Target, a (2Fe-2S) ferredoxin domain-containing protein from Salisediminibacterium: MSSRNIEQLNHHLLVCQGKNCRKAGAKSLYKALNKELDSRGLKKQVQTTKTKCLEQCKDKCVVIDYPEGTWYRKRSADDTEEMIDAILEKHPPEDPSLVSHVLNDDGFKKKKKKR

Starting binder, an antibody Fv numbered sequentially along each chain: VH: QVQLKQSGAELVRPGASVKLSCKASGYTFTDADMNWLKKRPGQGLEWIARILTDDGEVYYNENFKDKATLTAEKSSSNVYMQLSSLTSEDSAVYFCARTYVDEDSDDVDPLDVWGTGTTVTVSS VL: DIVMTQSQKFMSTSGGDRVSITCKTSQNKVDEVAWFQQKPGQSPKLLIYSTSKRYTGVSDRFTGSGSGTEFIFTISYAQSEDLADYFCHQNIYRPQTFGAGTKLELK

Structure prediction before any mutation:
């Protein structure tokens, strides 16, 4: 088994597998993400890594997209296609019900509704 | 010994409501979530909803969101399902079934233990 | 919704034969299925989960296999106690969905 070629990676997704996220469907989410990435031929460009609890239980299930630093919330297997589209286009949803935090020059900031 | 004991059969009139119960024993109640399912003769099972026993959050099948309401009572290890505005199409056997979270496995957790079933008959 | 199709509603056995029941999914996105047995007047019993893993206490006469959109449940040596309804289940996508079942009958 060869190591992953890090220089081919465009995204690294951290998928919470803490107890609360697993109760909310995080196991199914992780499987659906990898199945969709495989069907798109993106397994070499997008890595998924299971994490323990990320201490964001109100947001279960959490997925973080790096290097963008976008914190997706309330994700399930049913959201997989839409979320991967947003990740690849580098256009996370504007809705704070779908994204809790974004990374900018000042660090991680809460996603705010624009009015 | 893991058991899910359901309340007894119900004979109800159209337009009424009924509240079904499912009592869990033999395991730590908050280590598993509870599902409710509907079975009519000659038809496959329909999943109604899943309640997270920790915080009471419920995920409903869209087809049942205006029919069923799930609640959980940790102190008694009970899960309840209220069915409203009953019609003859609600006549069925209703099961509760748990999803026990296996922390040591990446496999999706199955409906491993089922309740005894509650028959609801809606008569005119 | 993911549709789980069991095209055979009934199957007959003379006893001692190998019986296979097929479940097809409507989309190549479901990579795990479970199989249940239900006898008249009883609750369903989990036999197989994660496509091929036997639940605790389940006889090794019961096996599961498949991938893609086709999953197969097999009884290697059918016995009279196996006369029941058998159905598949997916719990990857919401709503969870079930096959309509295949009833195994004595010939």
């Amino acid at each position: 088994m060869s190591s992953r070629n890090i220089e081919q990676l465009n995204h690294h997704l951290l998928v919470c597998q803490g107890k609360n996220c697993r109760k909310a469907g995080a196991k199914s989410l992780y499987k659906a993400l990898n199945k969709e990435l495989d069907s798109r031929g993106l397994k070499k460009q997008v890595q998924t890594t299971k994490t323990k609890c990320l201490e964001q239980c109100k947001d279960k299930c959490v997925v973080i997209d790096y290097p963008e630093g976008t914190w997706y919330r309330k994700r399930s297997a049913d959201d997989t296609e839409e979320m991967i589209d947003a990740i690849l286009e580098k256009h996370p949803p504007e809705d704070p019900s779908l994204v809790s935090h974004v990374l900018n020059d000042d660090g991680f900031k809460k996603k705010k509704k624009k009015r | 010994q893991v058991q899910l004991k359901q309340s007894g059969a119900e004979l109800v009139r159209p337009g009424a409501s009924v509240k079904l119960s499912c009592k869990a024993s033999g395991y730590t109640f908050t280590d598993a979530d509870m599902n409710w399912l509907k079975k009519r003769p000659g038809q496959g099972l329909e999943w109604i909803a899943r309640i997270l026993t920790d915080d009471g959050e419920v995920y409903y099948n869209e087809n049942f969101k205006d029919k069923a309401t799930l609640t959980a009572e940790k102190s008694s290890s009970n899960v309840y399902m209220q069915l409203s505005s009953l019609t003859s199409e609600d006549s069925a056997v209703y099961f509760c079934a748990r999803t026990y979270v296996d922390e040591d496995s990446d496999d999706v957790d199955p409906l491993d233990v089922w309740g005894t079933g509650t028959t609801v008959t809606v008569s005119s | 919704d993911i549709v789980m199709t069991q095209s055979q509603k009934f199957m007959s056995t003379s006893g001692g034969d190998r019986v296979s029941i097929t479940c097809k999914t409507s989309q190549n996105k479901v990579d795990e299925v479970a199989w249940f047995q239900q006898k008249p007047g009883q609750s369903p019993k989990l036999l197989i989960y994660s496509t091929s893993k036997r639940y605790t206490g389940v006889s090794d006469r019961f096996t599961g296999s498949g991938s893609g959109t086709e999953f197969i449940f097999t009884i290697s040596y059918a016995q009279s106690e196996d006369l029941a309804d058998y159905f598949c289940h997916q719990n990857i996508y919401r709503p969870q969905t079930f096959g309509a079942g295949t009833k195994l009958e004595l010939k």

The site is largely helical and strongly basic. Target K19, R22, K23, K27, K31, K50, K60 and K74 face mostly acidic binder loops, while target D78 and E81 lie against the light chain. All structures and outcomes here are computed, and none was measured in an experiment.

## Heavy-chain D33N

How would heavy-chain D33N change engagement with the target?

Prediction: Engagement strengthens. In CDR-H1, the aspartate packs against target K23 and forms a salt bridge with it. Asparagine instead hydrogen-bonds to that lysine's backbone, while heavy-chain R50 loses its own bond there. The amide can donate a hydrogen bond, and heavy-chain D54 also pairs with the lysine, which may make this charge expendable. The swap enters the working design.

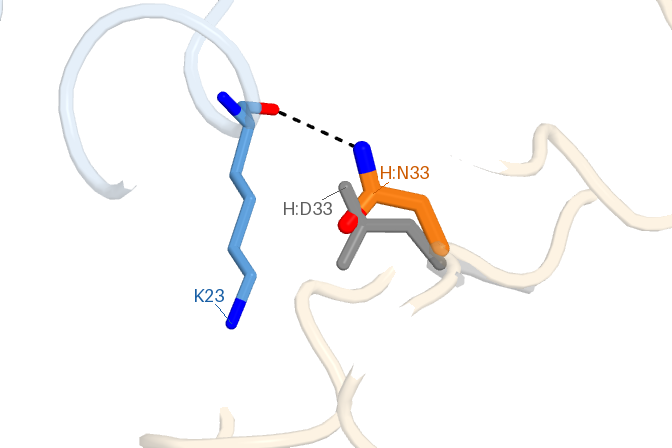
Heavy-chain D33N beside target K23, with the old side chain gray, the new one orange and the target blue. In every panel, a dashed line is a polar contact in that particular model; the text goes by what most predictions agree on, which may be fewer bonds.

## Heavy-chain V101I

What change in affinity follows from heavy-chain V101I?

Prediction: Affinity holds steady. This CDR-H3 valine rests against target R22 and K23, whereas isoleucine reaches only K23. The extra carbon finds no new partner, and valine stays.

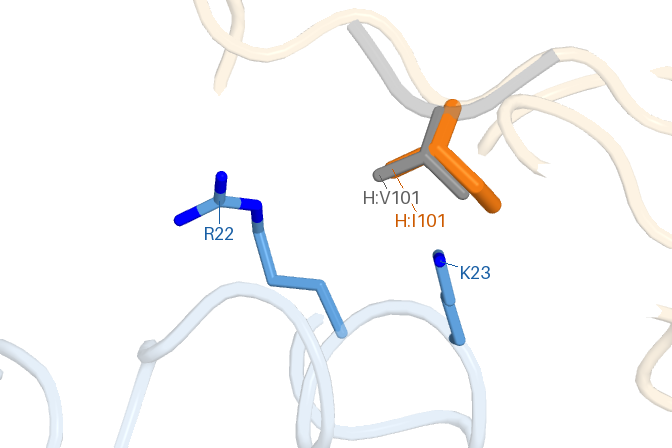
Heavy-chain V101I with target R22 and K23.

## Heavy-chain T30Q

Does the heavy-chain T30Q variant lose affinity?

Prediction: No, affinity is preserved. This CDR-H1 position bonds to target K23 through its own backbone, which glutamine does equally well. Heavy-chain L52 gains contact with target K60 without evident benefit. Threonine is retained.

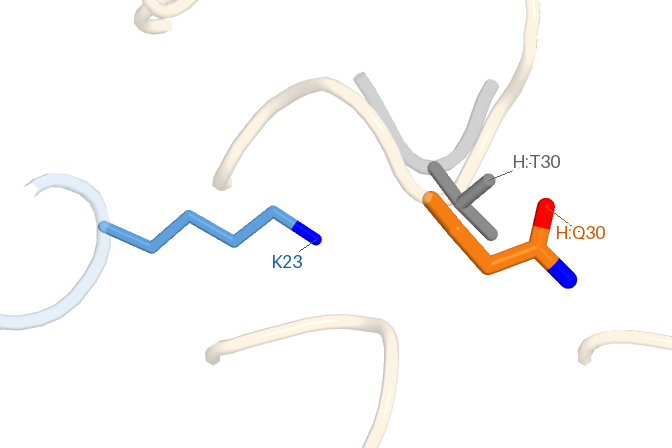
Heavy-chain T30Q near target K23.

## Light-chain R94D

What does light-chain R94D do to binding?

Prediction: Nothing notable. The CDR-L3 arginine hydrogen-bonds to target S76 and forms a salt bridge with target D78. Aspartate gives up both and puts like charges together, but the bond from its backbone to D78 survives, and light-chain Y93 now packs against D78. The backbone may matter more than the side chain here. The swap is not adopted.

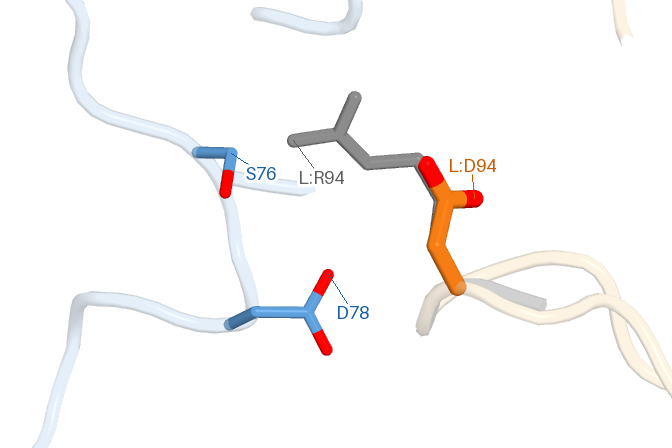
Light-chain R94D with target S76 and D78.

## Heavy-chain V101L

If the binder carried heavy-chain V101L, would binding get stronger?

Prediction: Yes, it would. Leucine keeps valine's packing on target R22 and K23 and extends it to K19, although heavy-chain L52 and D109 lose packing on target K23 and K27, respectively. Lysine and arginine have long hydrocarbon stems that suit a nonpolar neighbor. Since isoleucine brings no gain, leucine's more distant branch point probably supplies the useful reach. It joins the working design.

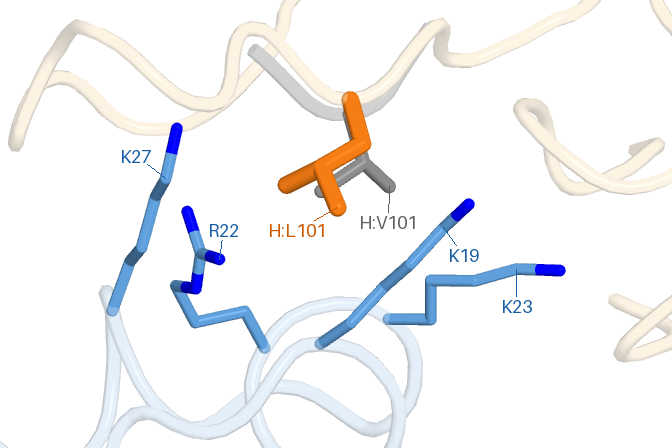
Heavy-chain V101L among target K19, R22, K23 and K27.

## Heavy-chain E57Q

Is heavy-chain E57Q better, worse or equivalent as a binder?

Prediction: Equivalent. The CDR-H2 glutamate forms salt bridges with target K60 and K74, while glutamine only grazes K60. A new hydrogen bond from light-chain N28 to target K35 may compensate, or the bridges may contribute little. Glutamate stays.

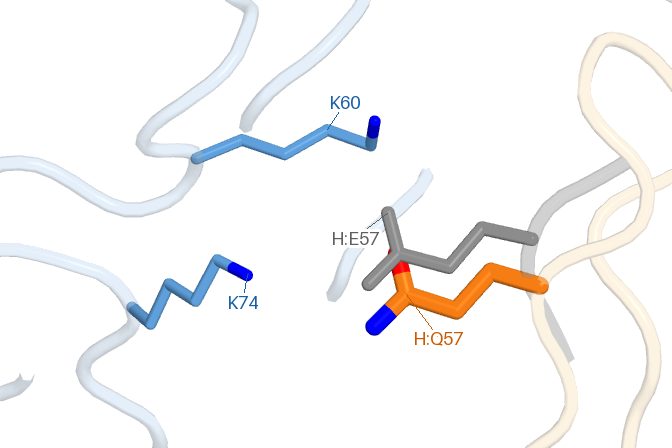
Heavy-chain E57Q with target K60 and K74.

## Heavy-chain D102N + light-chain Y93N

How would heavy-chain D102N + light-chain Y93N affect engagement?

Prediction: Engagement weakens. Heavy-chain 102 keeps its backbone bond to target K27 but loses its charge. In CDR-L3, tyrosine's packing on target A32 and A77 gives way to a hydrogen bond with target D78, and light-chain N28 bonds to target K35. Uncovering the alanines could be costly, as could removing an acid near a basic surface; the pair cannot separate these effects. Both swaps are dropped.

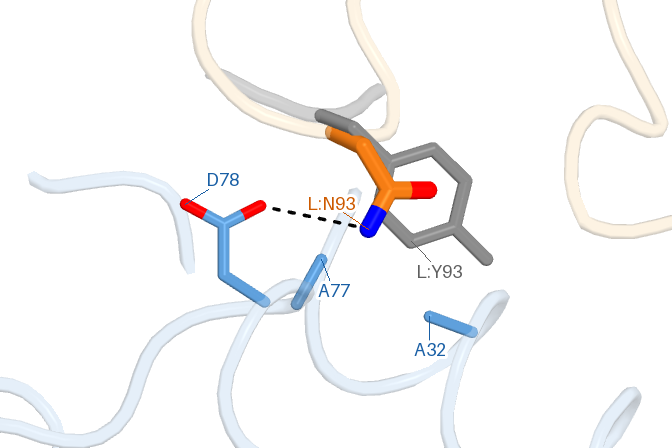
Light-chain Y93N with target A32, A77 and D78.

## Heavy-chain D54E

What happens to affinity with heavy-chain D54E?

Prediction: It stays level. Either acid in this CDR-H2 position forms a salt bridge with target K23, whose flexibility probably accommodates both lengths. The bond between light-chain N28 and target K35 appears here too, with no net gain. Aspartate remains.

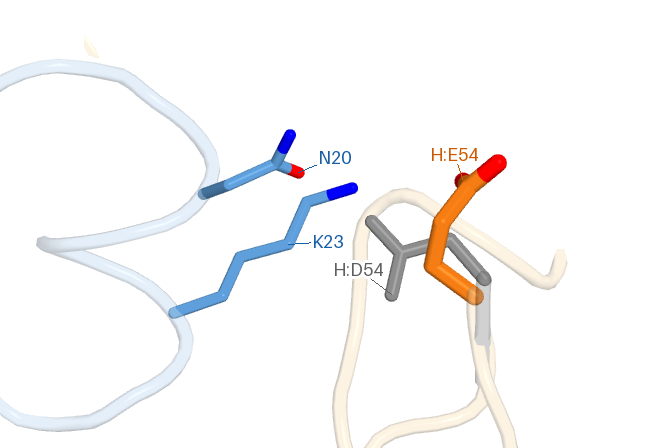
Heavy-chain D54E near target N20 and K23.

## Heavy-chain T53D + Y59M

Does the heavy-chain T53D + Y59M variant lose affinity?

Prediction: Yes, affinity is lost. In CDR-H2, threonine's light touch on target K23 disappears with aspartate, while methionine packs on target A24, which tyrosine only brushes. Heavy-chain L52 gains packing on K23, and light-chain R94 loses its salt bridge with target D78. These mixed changes do not clearly explain the decline or single out either swap. Neither is kept.

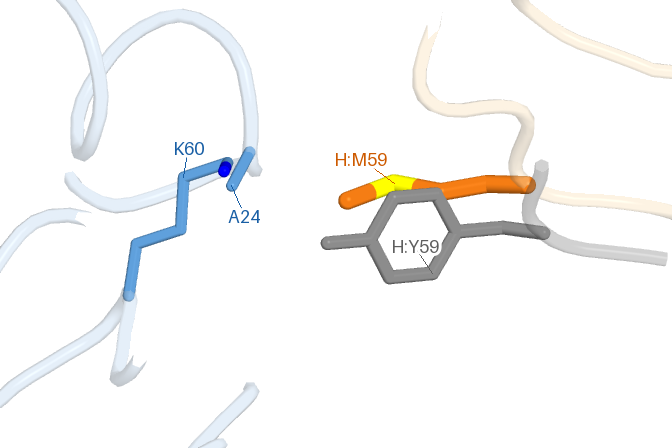
Heavy-chain Y59M with target A24 and K60.

## Heavy-chain S105T

What does heavy-chain S105T do to binding?

Prediction: Binding holds steady. Both residues use their CDR-H3 backbone to bond with target K27, so the added methyl seems incidental. Light-chain D31 gains a salt bridge with target K35, while heavy-chain V108 slips off K27. Serine stays.

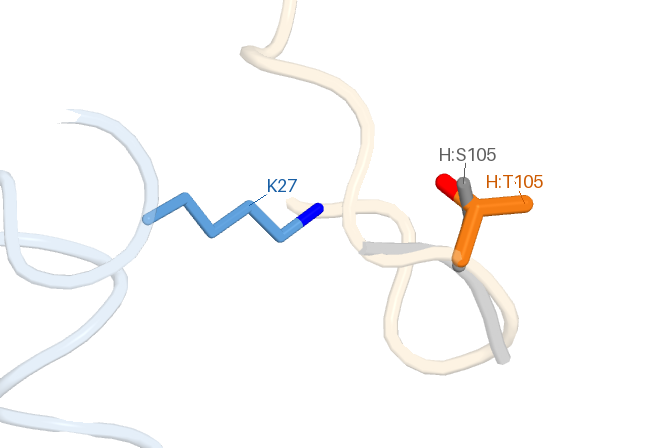
Heavy-chain S105T beside target K27.

## Heavy-chain Y100F + L101V

Would binding get stronger with heavy-chain Y100F + L101V?

Prediction: No, it would weaken. Neither aromatic residue at CDR-H3 position 100 holds a steady target contact. Valine keeps target K23 but lets go of K19 and R22. Heavy-chain L52 and D109 regain their packing, while V108 loses contact with target K27. The earlier single swap points to the loss of leucine as the likely cause, though Y100F may contribute. The working design is unchanged.

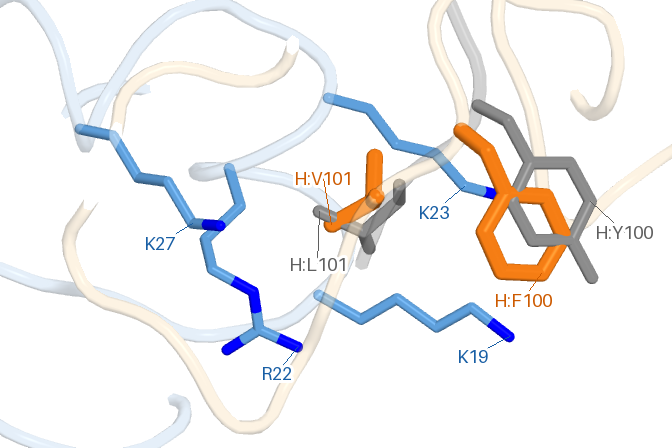
Heavy-chain Y100F + L101V with target K19, R22, K23 and K27.

## Light-chain D31F + R94S

Is light-chain D31F + R94S a better, worse or equivalent binder?

Prediction: A better binder. The CDR-L1 aspartate has no lasting target contact, whereas phenylalanine lies against target K31, A32 and K35. Serine sheds arginine's side-chain bonds to target S76 and D78 but keeps the backbone bond to D78.

Around target K31, heavy-chain D106 gains a backbone bond and D107 a salt bridge, while heavy-chain V108 and light-chain E32 lose packing; V108 also leaves target K27. A ring covering an alanine and lysine stems is a plausible source of the gain, but neither swap is tested alone. Both are carried forward.

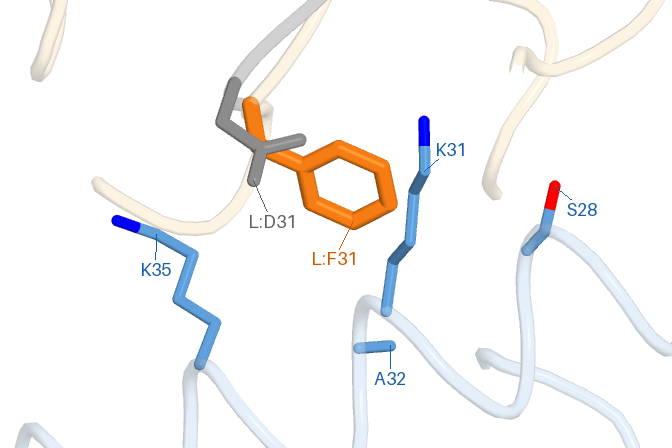
Light-chain D31F with target S28, K31, A32 and K35.

## Heavy-chain D54E in the updated design

How would heavy-chain D54E change engagement now?

Prediction: Engagement is unchanged. The salt bridge to target K23 again forms with either acid, so the added length still seems immaterial. Aspartate is kept.

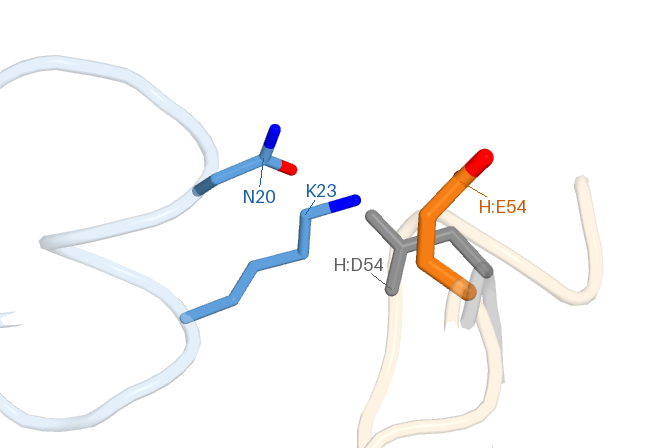
Heavy-chain D54E with target N20 and K23.

## Heavy-chain D106S

How does affinity respond to heavy-chain D106S?

Prediction: It stays about the same. Serine preserves this CDR-H3 position's backbone bond to target K31 but gives up the salt bridge with target K50. A new hydrogen bond between heavy-chain T53 and target K23 may offset the loss. The swap is left out.

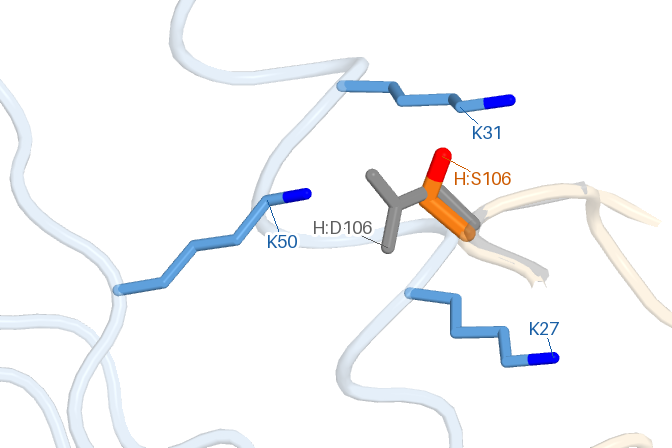
Heavy-chain D106S with target K27, K31 and K50.

## The resulting design

The best design carries heavy-chain D33N + V101L and light-chain D31F + R94S. It is predicted to bind far better than the starting antibody, and its modelled interface is a confident one.

Final sequence: VH: QVQLKQSGAELVRPGASVKLSCKASGYTFTDANMNWLKKRPGQGLEWIARILTDDGEVYYNENFKDKATLTAEKSSSNVYMQLSSLTSEDSAVYFCARTYLDEDSDDVDPLDVWGTGTTVTVSS VL: DIVMTQSQKFMSTSGGDRVSITCKTSQNKVFEVAWFQQKPGQSPKLLIYSTSKRYTGVSDRFTGSGSGTEFIFTISYAQSEDLADYFCHQNIYSPQTFGAGTKLELK

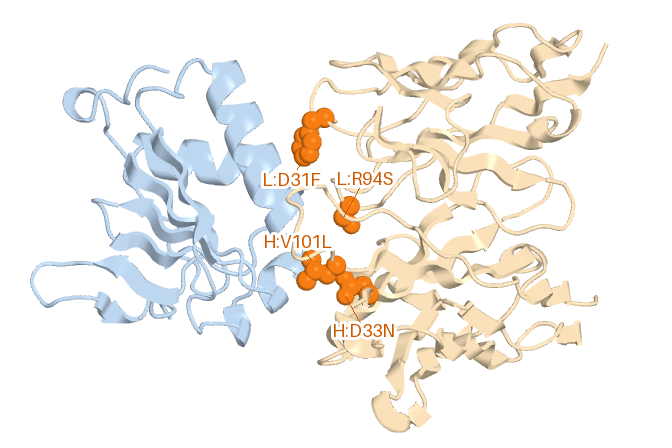
The final complex, with the target pale blue, the binder pale orange and the changed side chains as orange spheres.

## What does this target want from a binder?

The predictions favor acidic loops around the target's basic residues, combined with well-placed nonpolar side chains. Around target K23, they favor asparagine at heavy-chain 33, either acid at 54, and leucine at 101, which also covers target K19 and R22. Near target A32 and A77, they favor aromatic residues at light-chain 31 and 93, although that evidence comes from paired swaps.

Heavy-chain 30 and 105 and light-chain 94 bond through their backbones and tolerate the replacements tried. The salt bridges from heavy-chain 57 and 106 each appear dispensable, so charge pairing alone is a poor guide to predicted affinity.

The predictions argue against returning heavy-chain 101 to valine, and isoleucine offers no advantage over valine there. They also disfavor heavy-chain D102N + light-chain Y93N and heavy-chain T53D + Y59M.